A binder at this site on the archaeal small ribosomal subunit protein eS24 faces a mixed surface, where aliphatic side chains lie among acidic and basic ones across helices, a strand and a loop. It has to cover the nonpolar groups without leaving their polar neighbours unsatisfied.

Target sequence: MTIVIIERKENKLLKRKELKATVKDQTTTPSRVSIIQALAKSEKAKPECIIIKSISTLYGSRAATIELFIYDSAESLQRIESIHKKSKKHAPEEKKKEGAE

Starting nanobody: QVQLVESGGGLVQPGGSLRLSCAASGSIDNIYREGWYRQAPGEQRESVASMINGVGITYADSVKGRFTISRDNAKNTVALQMNSLKPEDTAVYYCHALVRERGGLQDYWGQGTQVTVSS

Backbone model:
């Protein structure tokens, strides 16, 4: 798998790197997991600090274009990415069923 | 709208095994974190096993070496293999996912499946 960083920007206000990369595999269209593994290794980043914004592929292509953020910490990621509860408003999970997020 | 559905709970003897599975009732992609939580009566819900971006696996100390989280990409399901079960593993087990959508990370919970370990 070959990774080429097209664009790299450090956002100190949001404590993250903002990347655009192209990933190409020799034999198959790269999977989401393989892309994340390769980018985490290449950028020496912890998986919990990575957010994939988009993955774009062309029909018949073995290449993908990825936009992603790499946060300084998982705590910063979860704060900035604005976690929303998708449970129904009537659901009782708000009473005593707290999830670890 | 997406719903998570757990299956595989039940009654087993101490030392037994169960395999829990969690399936989505819709199309989910861009999962940031997925995993399993459990809650015993009168206790707070606790994380049992989690997987971040498909690779960052973490287990609660009480289940390390006995439980294994895995994902079946073909079926788009996440599973929890529970071996060497103990009475203290008795709880309702919940599937959980944080999915990145346009408005940020969206929090999804299943309804839970009962696991009972008793002689």
């Amino acid at each position: 798998m070959t990774i080429v960083i097209i664009e790299r920007k450090e956002n100190k206000l949001l404590k993250r790197k903002e990347l655009k990369a192209t990933v190409k595999d020799q034999t198959t269209t790269p999977s989401r997991v393989s892309i994340i593994q390769a980018l985490a290794k290449s950028e020496k980043a912890k998986p919990e600090c990575i957010i994939i914004k988009s993955i774009s592929t062309l029909y018949g292509s073995r290449a993908a274009t990825i936009e992603l953020f790499i946060y300084d910490s998982a705590e910063s990621l979860q704060r900035i990415e604005s976690i929303h509860k998708k449970s129904k408003k009537h659901a009782p999970e708000e009473k005593k069923k707290e999830g670890a997020e | 709208q997406v719903q998570l559905v757990e299956s595989g709970g039940g009654l087993v003897q101490p030392g037994g095994s169960l395999r829990l599975s969690c399936a989505a009732s819709g199309s989910i992609d861009n999962i940031y974190r997925e995993g399993w939580y459990r809650q015993a009566p009168g206790e707070q819900r606790e994380s049992v096993a989690s997987m971040i971006n498909g690779v960052g696996i973490t287990y609660a100390d009480s289940v390390k070496g006995r439980f294994t989280i895995s994902r079946d990409n073909a079926k788009n399901t996440v599973a929890l293999q529970m071996n060497s079960l103990k009475p203290e593993d008795t709880a309702v087990y919940y599937c959980h996912a944080l999915v990145r959508e346009r408005g940020g990370l969206q929090d999804y919970w299943g309804q839970g499946t009962q696991v009972t370990v008793s002689s």

Numbering is sequential along each chain and follows no antibody scheme. All structures and binding outcomes here are computer predictions, not measurements.

Round 1 combines Tyr32Trp, Arg33Lys, Ile52Leu and Tyr108Leu. Tyr32 in CDR1 hydrogen-bonds to the backbone of target Glu48 and lies against target Glu48, Ile51 and Leu77. Binder Ile52 in CDR2 also meets that glutamate, while Arg33 and Tyr108 have no steady partner. The set probably impairs binding. Trp32 keeps the hydrogen bond but trades packing on target Glu48 for Gln78 as the binder shifts, perhaps to accommodate the larger ring.

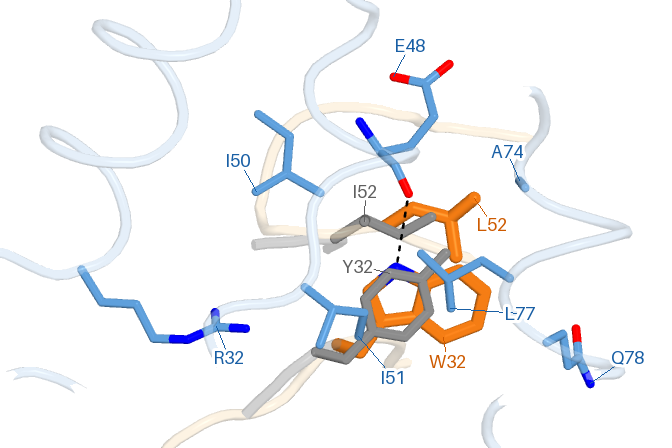
Tyr32Trp and Ile52Leu, old side chains gray and new ones orange, with target Glu48, Ile51, Leu77 and Gln78 in blue. Only one of the repeated predictions is pictured each time, with dashes for its possible hydrogen bonds; the text counts only contacts that most of the models share.

Round 2 makes Arg33Gln, Gly104Ala, Leu105Phe and Asp107Tyr. In CDR3, Leu105 rests on target Glu81 and pairs with its backbone, while Gly104 and Asp107 graze the surface. The result on the target is a probable large impairment. No reliable binding arrangement emerges, so contacts cannot identify the cause.

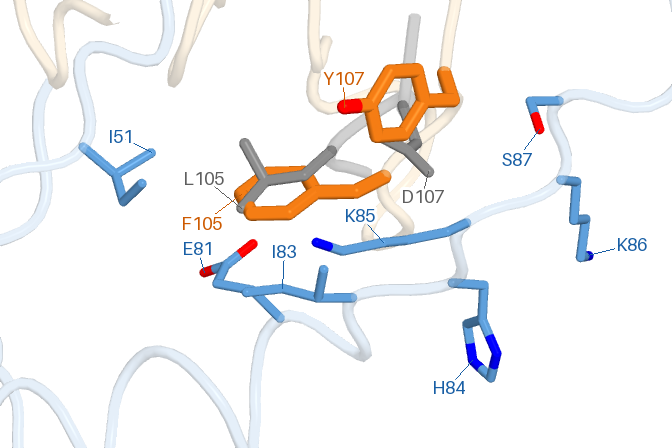
Leu105Phe and Asp107Tyr with target Ile51, Glu81, Ile83 and Ser87.

Round 3 makes Tyr108Phe at a CDR3 position lacking steady contact. Predicted binding stays put. The binder shifts, but Phe108 also finds no partner, suggesting that the hydroxyl is dispensable.

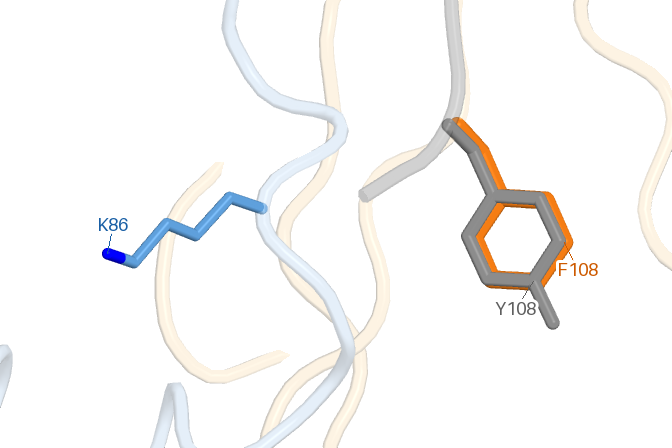
Tyr108Phe with target Lys86.

Round 4 combines Ile31Met, Asn53Tyr, Gly54Ala and Tyr108Glu. Asn53 in CDR2 touches target Ile36 and hydrogen-bonds to the target backbone at Pro47 and Ile50; Ile31 and Gly54 brush target Arg32 and Val33, respectively. These edits probably impair binding severely. The variant cannot be placed with confidence. A bulky tyrosine is unlikely to reproduce the small amide's bonds, although that edit is not isolated.

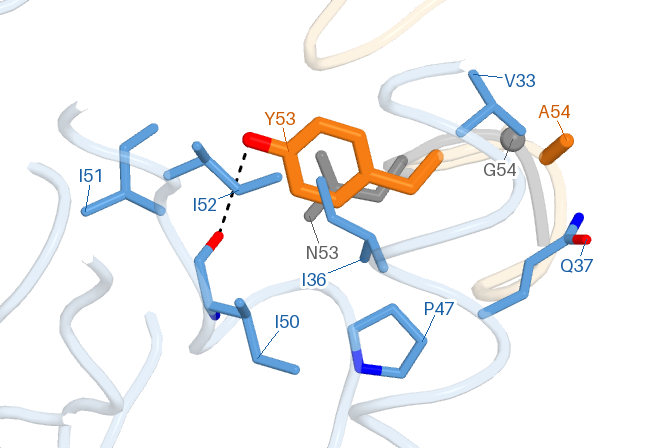
Asn53Tyr and Gly54Ala with target Val33, Ile36, Pro47 and Ile50.

Round 5 makes Leu105Ser, replacing the leucine paired with target Glu81. The outcome is a probable impairment. Ser105 meets target Lys85 instead, and in the shifted complex binder Asn30 and Tyr32 lose their bonds to the target backbone. The leucine may therefore help to position CDR1 as well as its own loop.

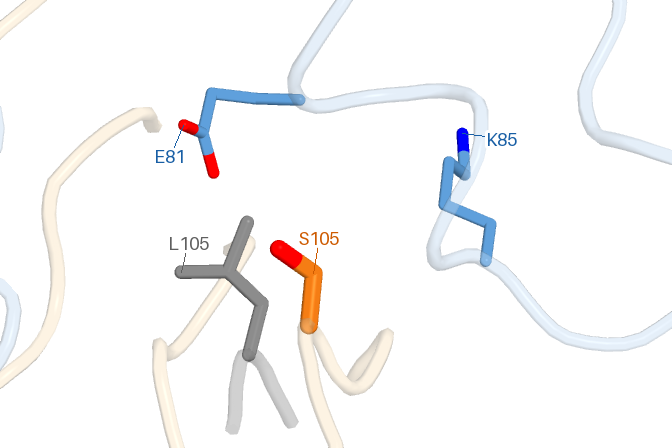
Leu105Ser with target Glu81 and Lys85, the old binder laid onto the new pose.

Round 6 makes Gly104Lys where glycine grazes target Glu81. Predicted binding goes up, and this variant replaces the starting design as the baseline. The binder shifts, yet Lys104 still only skims the glutamate. Charge attraction or a less flexible loop could contribute, but its direct contacts do not explain the gain.

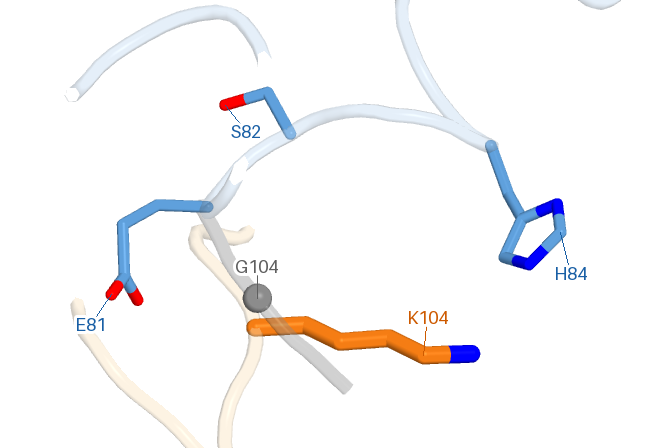
Gly104Lys with target Glu81, Ser82 and His84.

Round 7 combines Ile31Met, Ile52Val, Leu98Trp and Gln106Val. Binder Ile52 lies against target Pro47 and Glu48, Gln106 hydrogen-bonds to target Lys85, and the other two make little or no contact. The combination probably impairs binding greatly. Trp98 reaches target Ser82 and Val106 meets target Ile83, but Asn30 loses its backbone partner and Arg100 its salt bridge to target Glu81. The new packing may come at the cost of displacing the binder.

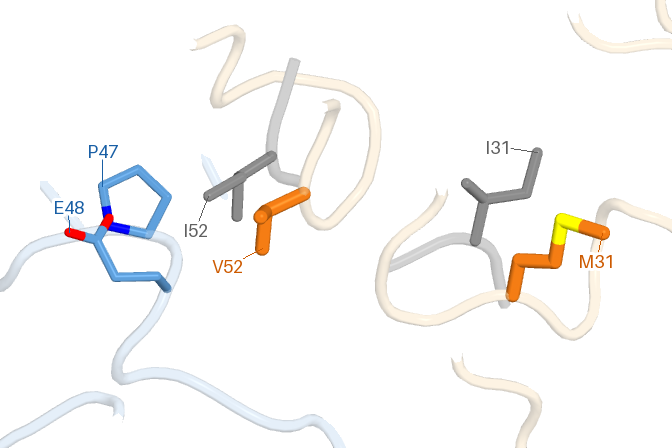
Ile52Val and Ile31Met with target Pro47 and Glu48.

Round 8 makes Ile28Thr, Arg33Lys, Gly56Tyr and Arg100Leu. Arg100 in CDR3 covers target Ile51 and pairs with target Glu81, Gly56 in CDR2 grazes target Pro47, and the others lack steady contacts. The result is a probable improvement, and all four edits enter the baseline. Tyr56 now rests on target Glu48, and Leu100 on target Ile51 and Lys53. As the binder shifts, Tyr32 and Leu98 reach target Gln78, and the Gly103 backbone bonds to target Lys53. These additions appear to outweigh the lost salt bridge, though no single edit can take the credit.

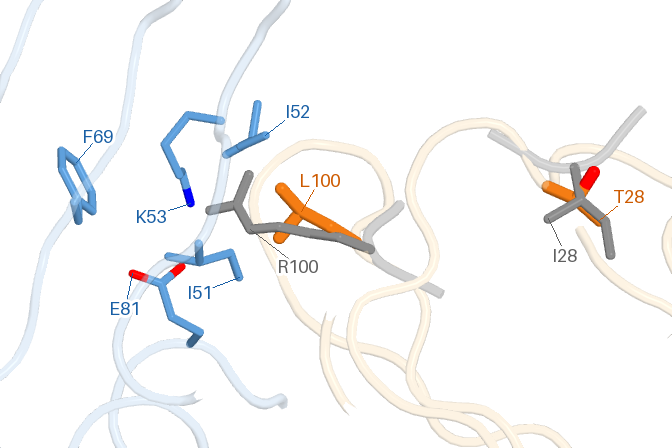
Arg100Leu and Ile28Thr with target Ile51, Lys53 and Glu81.

Round 9 combines Asn30Thr, Gly54Ala, Tyr56Leu and Leu105Ala. Asn30 hydrogen-bonds to target Arg32 and the backbone of target Ile52. Leu105 by now covers target Ile51 and Glu81 and pairs with the target backbone at Glu81 and Ile83. Predicted binding goes down sharply. No dependable complex is obtained, possibly because contacts in all three loops are disturbed together.

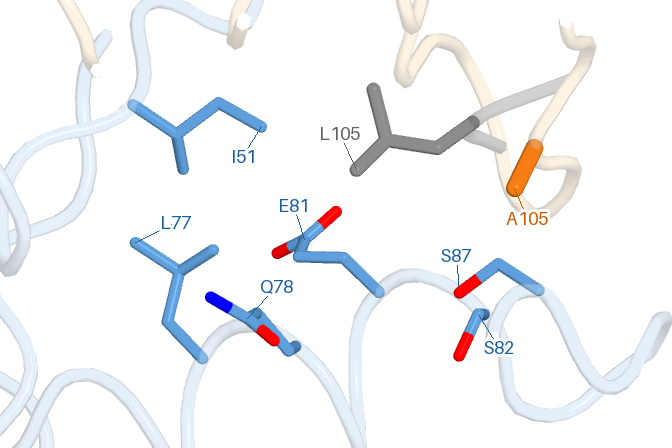
Leu105Ala with target Ile51, Leu77 and Glu81.

Round 10 makes Ile52Lys at a binder position resting on target Glu48. This probably makes no difference to binding, and the baseline stands. Lys52 keeps that contact and adds a salt bridge to target Glu101, while Tyr32 leaves target Ile51. A bridge to the presumably mobile chain end may be worth little.

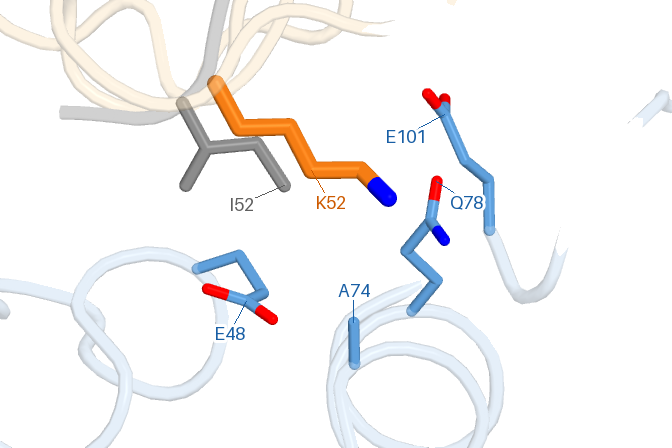
Ile52Lys with target Glu48 and Glu101.

Round 11 makes Tyr56Pro, replacing the ring that lies on target Glu48. The outcome is a probable large impairment. Pro56 has no steady contact, and although binder Ile57 takes over the glutamate, Asn30, Tyr32 and Val55 all lose interactions. Proline's constrained backbone may reshape CDR2 and so move the whole binder.

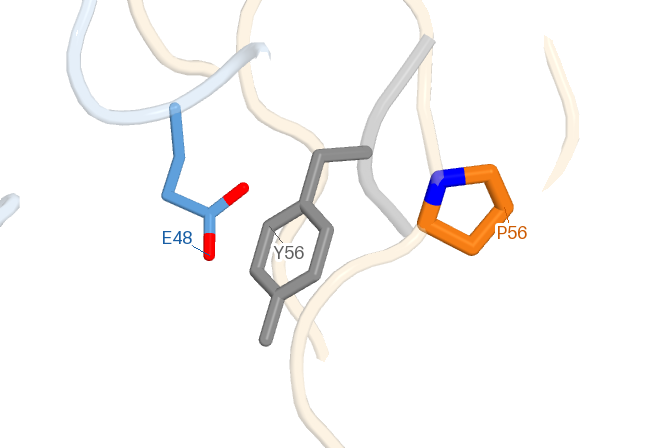
Tyr56Pro with target Glu48.

Round 12 makes Lys104Arg, where the lysine now leans on target Ile83. Predicted binding holds level, and lysine is retained. Arg104 keeps the packing and hydrogen-bonds to target His84, but Leu105 loses its backbone bond to target Ile83, so gain and loss may cancel.

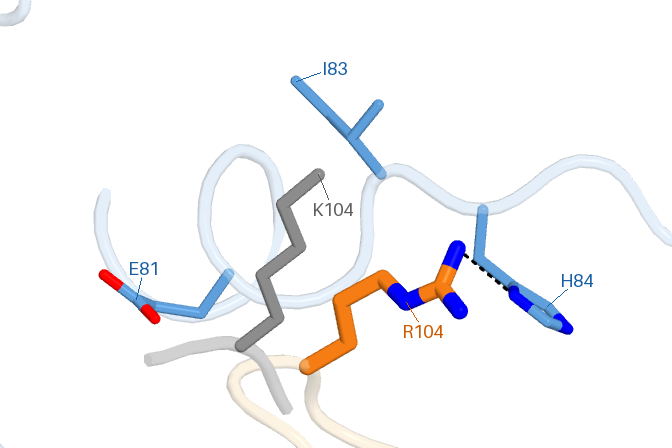
Lys104Arg with target Glu81, Ile83 and His84.

Round 13 combines Tyr56Pro, Leu100Asn, Gly103Asp and Lys104Gly, at positions that together touch target Glu48, Ile51, Lys53 and Ile83. The set probably impairs binding heavily. Asn100 bonds to the backbone of target Ile52, but the edited residues give up target Glu48, Lys53 and Ile83. Since Tyr56Pro alone brings a large predicted loss, the share of the CDR3 edits is unclear.

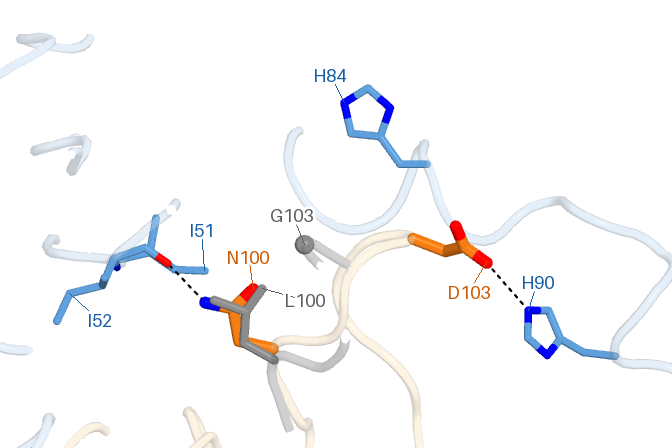
Leu100Asn and Gly103Asp with target Ile51, Ile52 and His84, the old binder laid onto the new pose.

Round 14 makes Tyr32Glu, Asn53Ser, Leu105Phe and Gln106Asn. The first three positions hydrogen-bond to the target backbone, and Gln106 lies against target Ile83. The result is a probable severe impairment, with no trustworthy placement of the binder. One plausible contributor is a carboxylate introduced beside the target's nonpolar Ile51 and Leu77 and acidic Glu48.

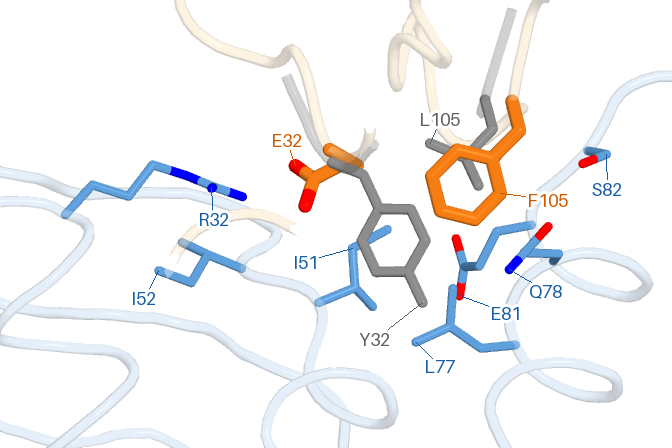
Tyr32Glu and Leu105Phe with target Ile51, Leu77 and Glu81, the variant laid onto the earlier design's pose.

Round 15 makes Tyr56Lys at the contact with target Glu48. Predicted binding stays put, and tyrosine remains in the baseline. Lys56 lies along the glutamate, while Leu105 and Gln106 lose their hold on target Ile83. A long side chain with a positive tip seems an adequate substitute beside this acid.

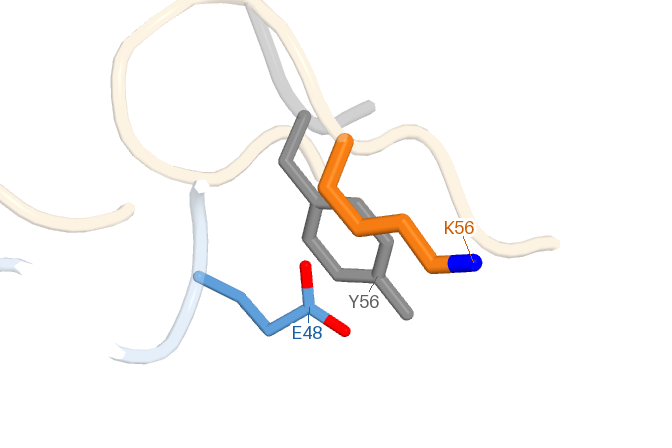
Tyr56Lys with target Glu48.

Round 16 makes Tyr56Leu at the same contact. This probably impairs binding. Leu56 still meets target Glu48, and the interactions lost at target Ile83 match those lost with lysine, so contacts do not explain the difference. The glutamate may prefer a neighbour with a polar end.

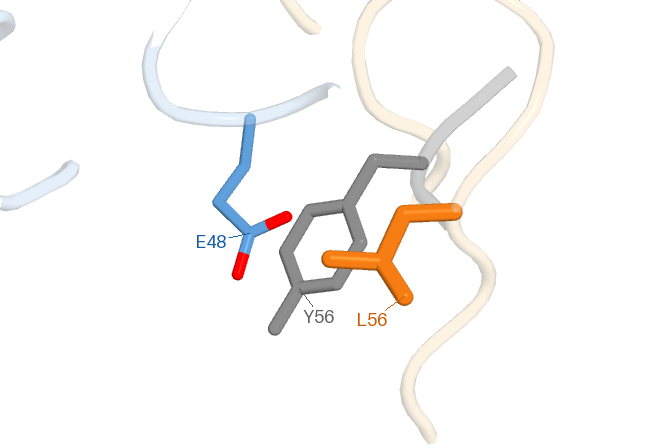
Tyr56Leu with target Glu48.

Round 17 makes Leu105Phe alone, where leucine covers target Ile51 and Glu81 and pairs with the target backbone. The outcome is a probable large impairment. Phe105 additionally reaches target Leu77 and Lys85, but the backbone pairing disappears, as do contacts made by binder Leu98, Gly103 and Gln106. The ring seems too bulky for close pairing, whereas serine earlier may have offered too little packing.

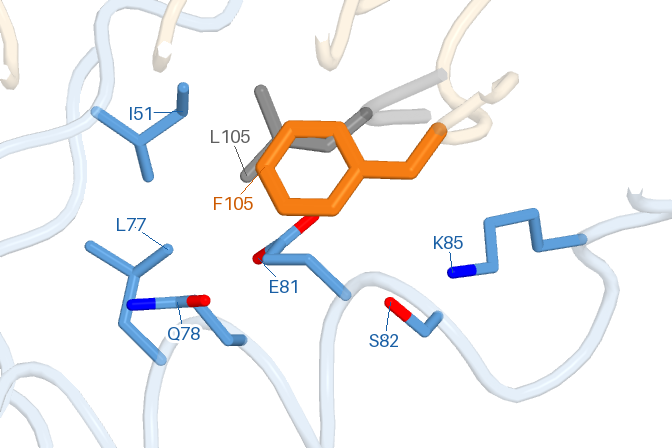
Leu105Phe with target Ile51, Leu77, Glu81 and Lys85.

The best design overall is that of round 8, carrying Ile28Thr, Arg33Lys, Gly56Tyr, Arg100Leu and Gly104Lys. Its interface is modelled with confidence, and it is predicted to bind far better than the start.

Final sequence: QVQLVESGGGLVQPGGSLRLSCAASGSTDNIYKEGWYRQAPGEQRESVASMINGVYITYADSVKGRFTISRDNAKNTVALQMNSLKPEDTAVYYCHALVLERGKLQDYWGQGTQVTVSS

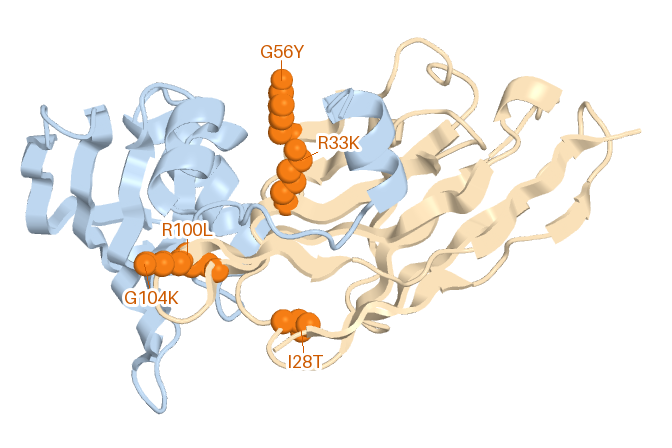
The final complex, with the target pale blue, the binder pale orange and side chains that differ from the start as orange spheres.

The predictions favor a binder that hydrogen-bonds to the target backbone while packing around target Ile51. Binder Asn30, Tyr32, Asn53 and Leu105 supply those bonds, which suggests keeping small amides at 30 and 53 and tyrosine at 32, although these three are edited only in combinations. Position 105 has direct support for leucine over serine or phenylalanine. Position 104 suits lysine or arginine, position 56 suits tyrosine or lysine beside target Glu48, and leucine at 100 belongs to a favored set of edits. The predictions disfavor proline or leucine at 56, and any added bulk that gains packing at the expense of hydrogen bonds to the target backbone.